Engineer: A phenylalanine on a loop marks this site on our target, a bacterial BrnT family toxin. The binder is a nanobody.

Target: MEFEWNPDKAILNLEKHGVSFQEAATVFNDPLSVTFPDPDHSIGESRYVIIGLSSFGQILVIAHTDREGKIRIISARKATRKERKFYEEGS

Starting binder: QLQLVESGGGLVQAGGSMRLSCAASGTIIDYEMGWHRQAPGKQRELVAKIVGTVADYDDSVKGRFTISRDNTKNTVYLQMNSLKVEDTAVYYCAALDLSNPSLDYWGQGTQVTVSS

Predicted starting complex, target first:
């Protein structure tokens, strides 16, 4: 599984949300993660949201898309309390 | 193969301060570094992490704890102020390899005990 992202967006995301895209990528190895379609998709590009556990034990919510066989990470943040409960109860 | 060794733990009275150190066996510049803790009967939780110069904290320690790093000494610190009994735990240093995030490394832990 290969990942890509815009480096400037990764820096802004880290500063805004305190989450590196490298830590976000570890969520995709969580077998209990849950993925949804994002209904605000742009034409010709499907967006998804994944909620799951990072290797540092943070429950994260990550916007991503498929790009030529790679996962493109768009944004990542900590789950809210409701999203954490959803993850904990659905797993 | 990064090895991490924590030090600086011990007994401290509530309201006191303590500084933990994590010495790494190699350069840490390409790692996300973190401090985790595990109290008896509880799951291990992230306390603080740092990537480059950007630090992030669990809400329970914001304003009291400060994570920092010295890349020339390959050492990460956790300055803990205004300690509370609920901060009692084993504290672990962790490193996530930013060039291969499937690899992470953990220290053996150092005990912090806060007495009332």

Analyst: Every structure and binding verdict here is computed, not measured. Numbering runs sequentially along each chain, without an antibody scheme.

Engineer: Binder Asp56 touches target Gly18 and forms a salt bridge with target Lys78, while binder Leu98 meets target Gln22. Describe the affinity change from p.Asp56Ser+p.Leu98Val.

Analyst: Predicted affinity falls sharply. Valine still meets Gln22, but serine only grazes Gly18 and loses the salt bridge, a likely cost.

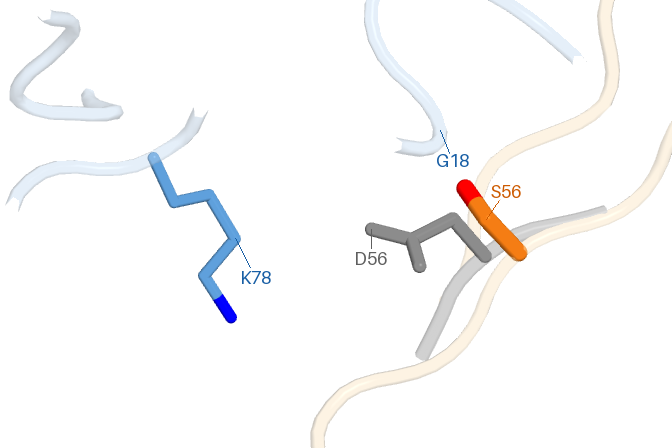
Binder p.Asp56Ser near target Gly18 and Lys78, with the old side chain gray, the new orange and target residues blue. Throughout, dashed lines are the polar contacts of just the one model drawn; the text counts only contacts that most of the models share.

Engineer: Binder Val51 and Val54 touch target Leu14, and binder Leu96 touches target Glu23, Thr26 and Phe56. Does p.Val51Tyr+p.Val54Tyr+p.Leu96Trp improve binding?

Analyst: No, predicted binding is far worse, with no reliable pose. The added rings may crowd the interface.

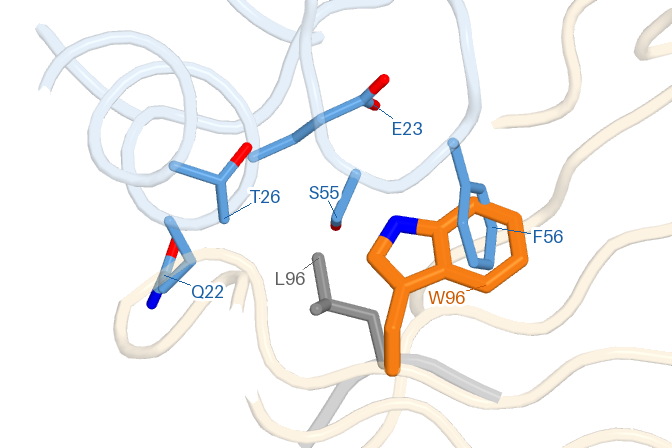
Binder p.Leu96Trp overlaid on the earlier pose, near target Glu23, Thr26 and Phe56.

Engineer: Binder Glu32 hydrogen-bonds to target Ser20 and touches target Glu23 and Phe56, a ring that binder Met33 and Ala95 graze. How would binding shift with p.Glu32Asn+p.Met33Val+p.Ala95Ile?

Analyst: It is predicted to weaken greatly, and the placement is uncertain. Asparagine would relieve repulsion from Glu23 but might not reach Ser20.

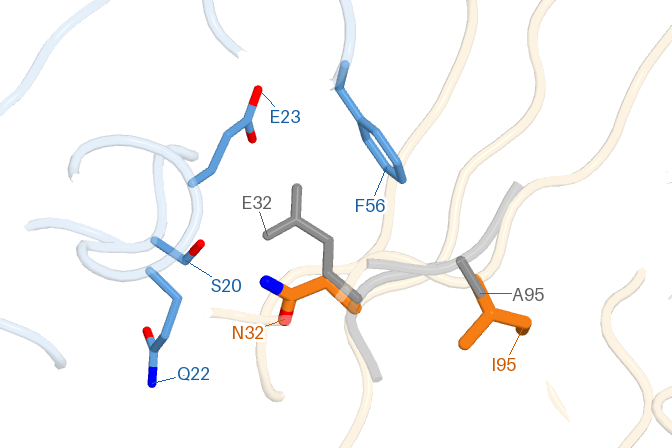
Binder p.Glu32Asn+p.Ala95Ile overlaid on the earlier pose, near target Ser20, Glu23 and Phe56.

Engineer: Binder Gly34 grazes target Phe56. Binder Lys49 touches that ring, pairs with target Glu23 and hydrogen-bonds to target Gly18's backbone. Describe the effect of p.Gly34Leu+p.Lys49His.

Analyst: Predicted affinity falls steeply, without a trustworthy complex. Histidine, shorter and mostly neutral, probably loses the charge pair, and leucine may crowd the ring.

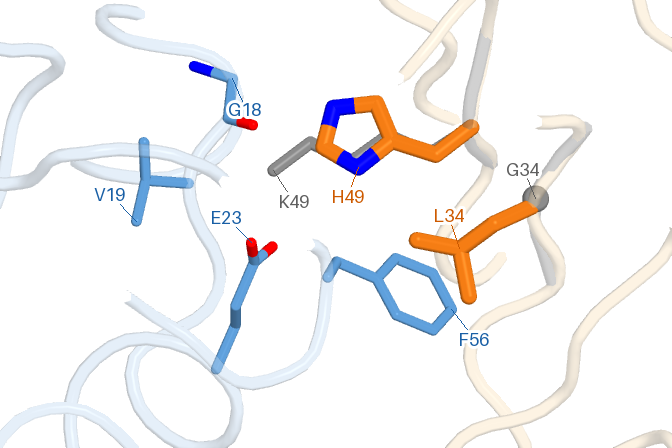
Binder p.Gly34Leu+p.Lys49His overlaid on the earlier pose, near target Gly18, Glu23 and Phe56.

Engineer: Does p.Glu32Asn+p.Leu96Phe+p.Leu98Met help? The old side chains meet target Ser20, Phe56 and Gln22, among others.

Analyst: No, modelled binding is much worse. With no dependable pose, contacts cannot show which replacement is responsible.

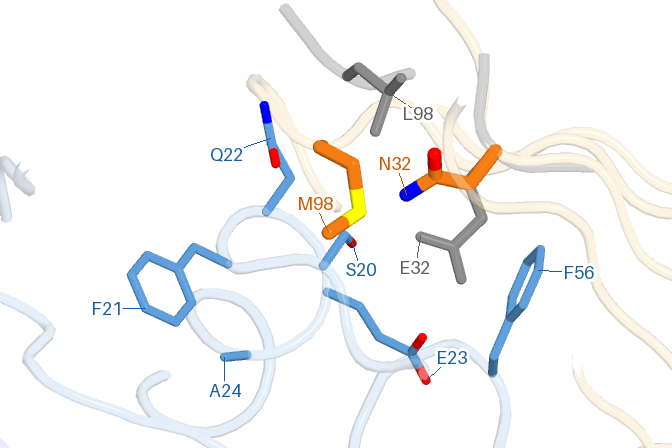
Binder p.Glu32Asn+p.Leu98Met overlaid on the earlier pose, near target Ser20, Gln22 and Glu23.

Engineer: Binder Pro101 rests against target Gln22, and binder Glu32 bonds to target Ser20. How would binding shift with p.Glu32Val+p.Pro101Leu?

Analyst: It is expected to weaken greatly, with the pose in doubt. Valine's side chain cannot hydrogen-bond, and losing proline may loosen the CDR3 loop.

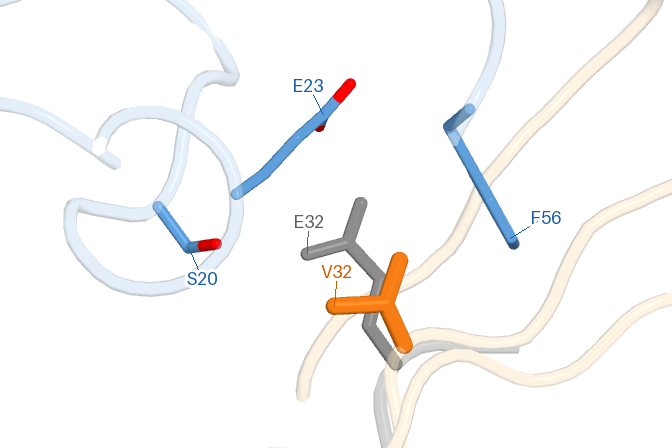
Binder p.Glu32Val near target Ser20, Glu23 and Phe56.

Engineer: Binder Val51, Asp56 and Leu98 meet target Leu14, Lys78 and Gln22, respectively. Describe the effect of p.Val51Ile+p.Asp56Tyr+p.Leu98Phe.

Analyst: Predicted affinity drops sharply, and no convincing arrangement emerges. The lost negative charge and added bulk may both contribute.

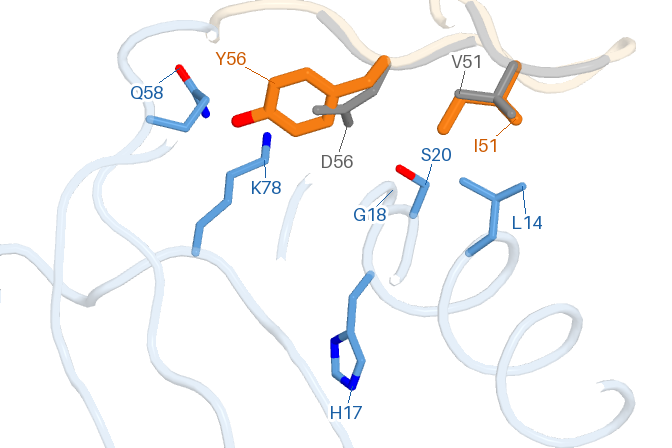
Binder p.Val51Ile+p.Asp56Tyr overlaid on the earlier pose, near target Leu14, Gly18 and Lys78.

Engineer: Binder Asp104 brushes target Ser55, while binder Asp56 meets target Gly18 and Lys78. Does p.Asp56Leu+p.Asp104Glu make it stick better?

Analyst: No, predicted binding is worse. Glutamate still brushes Ser55 and leucine touches Gly18, but the salt bridge disappears. Each mutant lacking that aspartate has lost ground, suggesting its charge matters, though none isolates it.

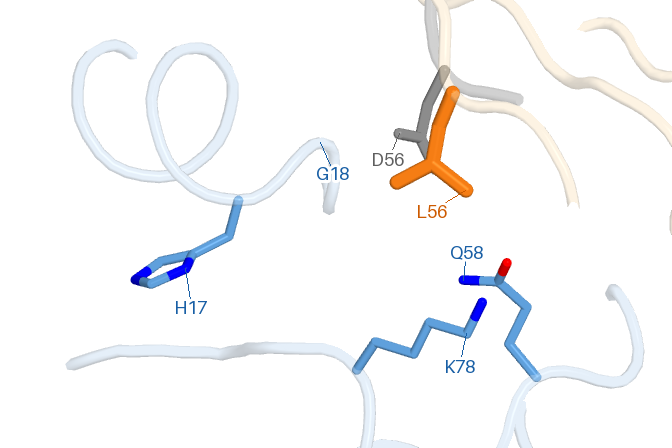
Binder p.Asp56Leu near target Gly18 and Lys78.

Engineer: Binder Ala94 lies against target Phe56, and binder Leu98 against target Gln22. How would binding shift with p.Ala94Phe+p.Leu98Tyr?

Analyst: Computed binding weakens greatly, leaving the pose unresolved. Alanine's space may be too small for a ring.

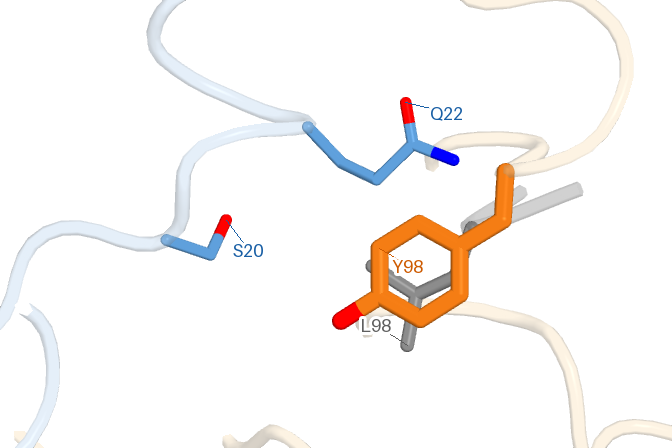
Binder p.Leu98Tyr near target Ser20 and Gln22.

Engineer: Binder Ala94 and Leu96 both touch target Phe56. Describe the effect of p.Ala94Leu+p.Leu96Glu.

Analyst: Predicted affinity falls steeply, with no secure placement. Glutamate would trade hydrophobic packing for a charge that target Glu23 probably repels.

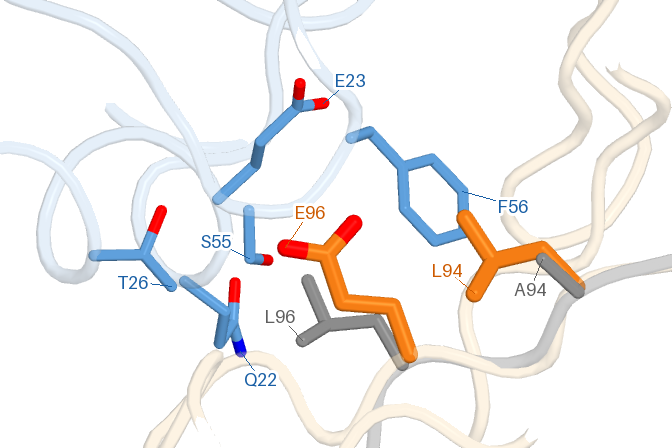
Binder p.Ala94Leu+p.Leu96Glu overlaid on the earlier pose, near target Glu23 and Phe56.

Engineer: Binder Val54 touches target Leu14, while binder Ala95 skims target Phe56 and binder Leu96 lies against it. Does p.Val54Leu+p.Ala95Phe+p.Leu96Val improve binding?

Analyst: No, predicted binding is far worse and the geometry uncertain. Valine may lack leucine's reach, or phenylalanine may distort CDR3. The starting design remains the running best.

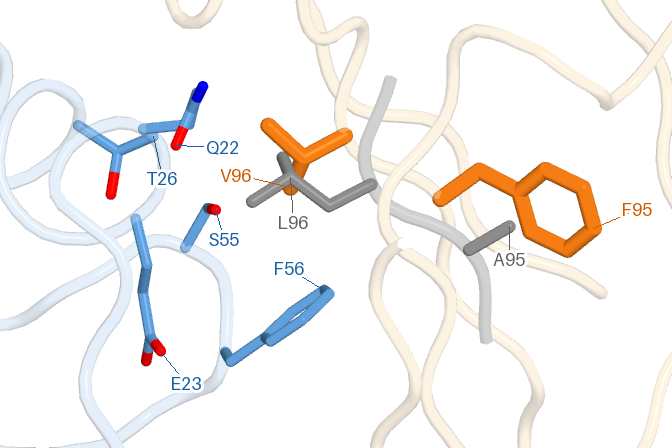
Binder p.Ala95Phe+p.Leu96Val near target Glu23, Thr26 and Phe56.

Engineer: Binder Met33 grazes target Phe56, and binder Ser99 has no lasting target contact. How would binding shift with p.Met33Ile+p.Ser99Lys?

Analyst: It is predicted to strengthen, so this mutant becomes the running best. Isoleucine still only grazes the ring, the new lysine finds no steady partner, and binder Lys49 loses its ring contact. The contacts do not explain the gain.

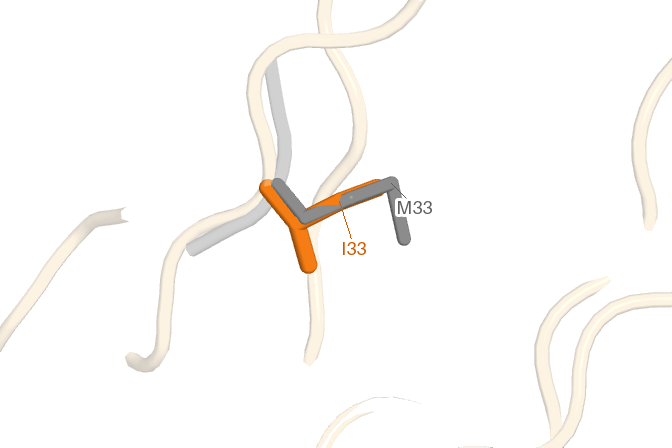
Binder p.Met33Ile, with no target residue close enough to draw.

Engineer: Binder Val51 touches target Leu14, binder Ser102 lacks a steady partner, and binder Asp104 brushes target Ser55. Describe the effect of adding p.Val51Ala+p.Ser102Lys+p.Asp104Phe.

Analyst: Predicted affinity rises, and all three replacements carry forward. Alanine keeps the Leu14 contact, lysine makes no lasting contact, and phenylalanine settles against target Ser55 and Phe56. That target ring gains contact with binder Leu46 and Lys49 while easing away from binder Ala94. Aromatic packing plausibly helps, though it is not tested alone.

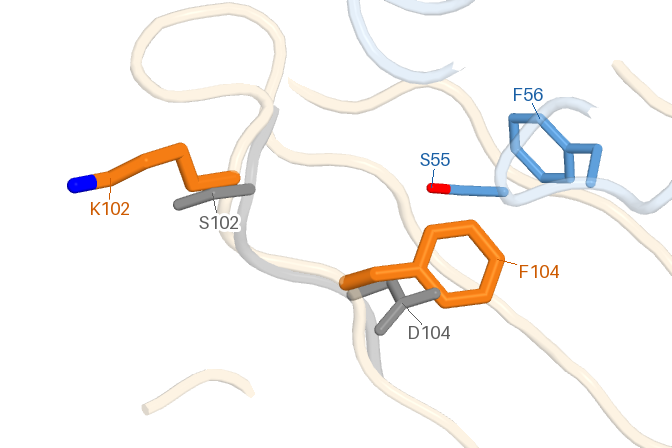
Binder p.Ser102Lys+p.Asp104Phe with target Ser55 and Phe56.

Engineer: Binder Ala51 touches target Leu14, and binder Lys102 has no regular partner. Does p.Ala51Leu+p.Lys102Gly help?

Analyst: No, predicted binding stays roughly where it was, and the running best stands. Leucine still touches Leu14 and glycine finds no partner, so both positions seem to allow some variation.

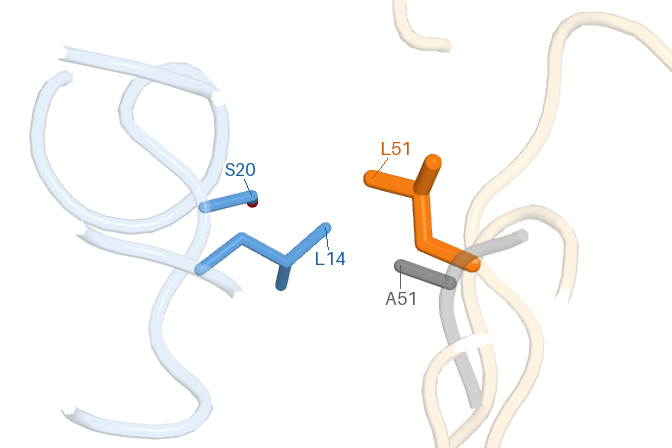
Binder p.Ala51Leu near target Leu14 and Ser20.

Engineer: Binder Ala51 meets target Leu14, binder Ala94 now skims target Phe56, and binder Phe104 touches target Ser55 and Phe56. How would binding shift with p.Ala51Phe+p.Ala94Tyr+p.Phe104Glu?

Analyst: It is expected to weaken greatly, without a credible pose. Losing the aromatic contact may hurt, as may crowding: every mutant enlarging binder Ala94 fares poorly, though always alongside other replacements.

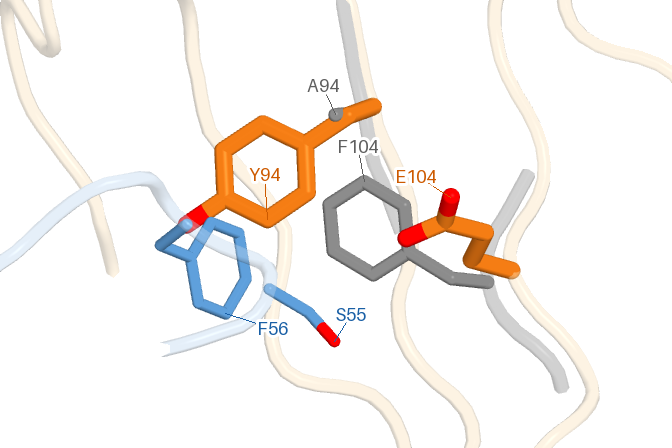
Binder p.Ala94Tyr+p.Phe104Glu overlaid on the earlier pose, near target Ser55 and Phe56.

Engineer: Binder Lys49 engages target Gly18, Glu23 and Phe56, and binder Leu96 touches target Gln22, Glu23, Thr26 and Phe56. Describe the effect of p.Lys49Arg+p.Leu96His.

Analyst: Predicted affinity falls sharply, with no reliable complex. Arginine keeps the charge but may fit poorly, and histidine may be too polar for leucine's place.

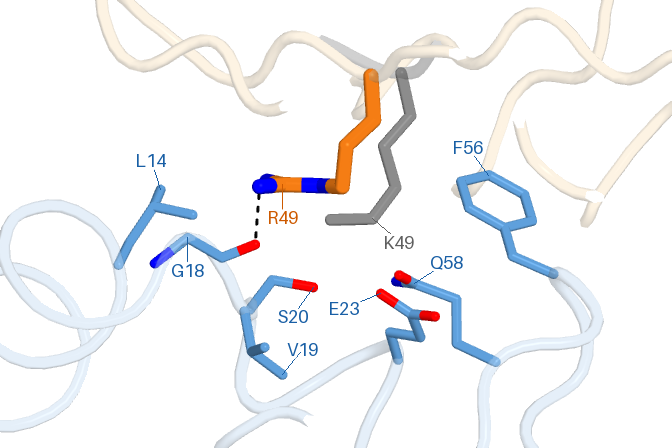
Binder p.Lys49Arg near target Gly18, Glu23 and Phe56.

Engineer: Which design is best overall?

Analyst: The one carrying p.Met33Ile+p.Val51Ala+p.Ser99Lys+p.Ser102Lys+p.Asp104Phe. It is predicted to bind far better than the starting design, with a confidently modelled interface.

Final binder: QLQLVESGGGLVQAGGSMRLSCAASGTIIDYEIGWHRQAPGKQRELVAKIAGTVADYDDSVKGRFTISRDNTKNTVYLQMNSLKVEDTAVYYCAALDLKNPKLFYWGQGTQVTVSS

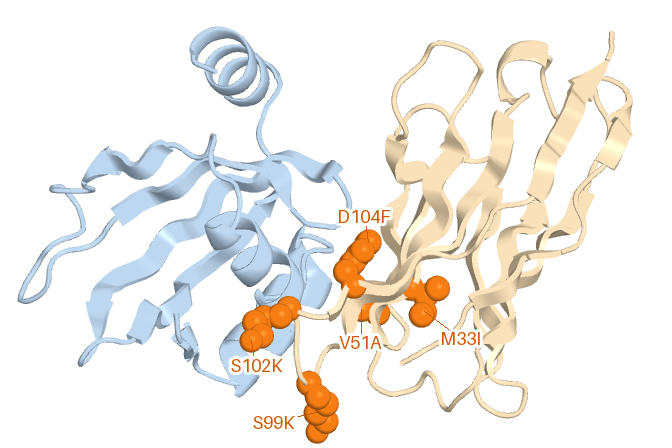
The final complex, with the target pale blue, the binder pale orange and changed side chains as orange spheres.

Engineer: What does this target want from a binder?

Analyst: The predictions favor surrounding target Phe56 with hydrophobic binder residues Leu46, Leu96 and Phe104, while binder His36 hydrogen-bonds to its backbone. They favor keeping the polar links: binder Lys49 to target Glu23 and Gly18, binder Asp56 to target Lys78, and binder Glu32 to target Ser20. Aliphatic side chains at binder positions 51 and 54 suit target Leu14, and binder Leu98 and Pro101 cover target Gln22.

They disfavor mutants that enlarge binder Gly34, Ala94 or Ala95, replace binder Leu96, or disturb those polar links. Since every mutant combines replacements, each preference remains an inference.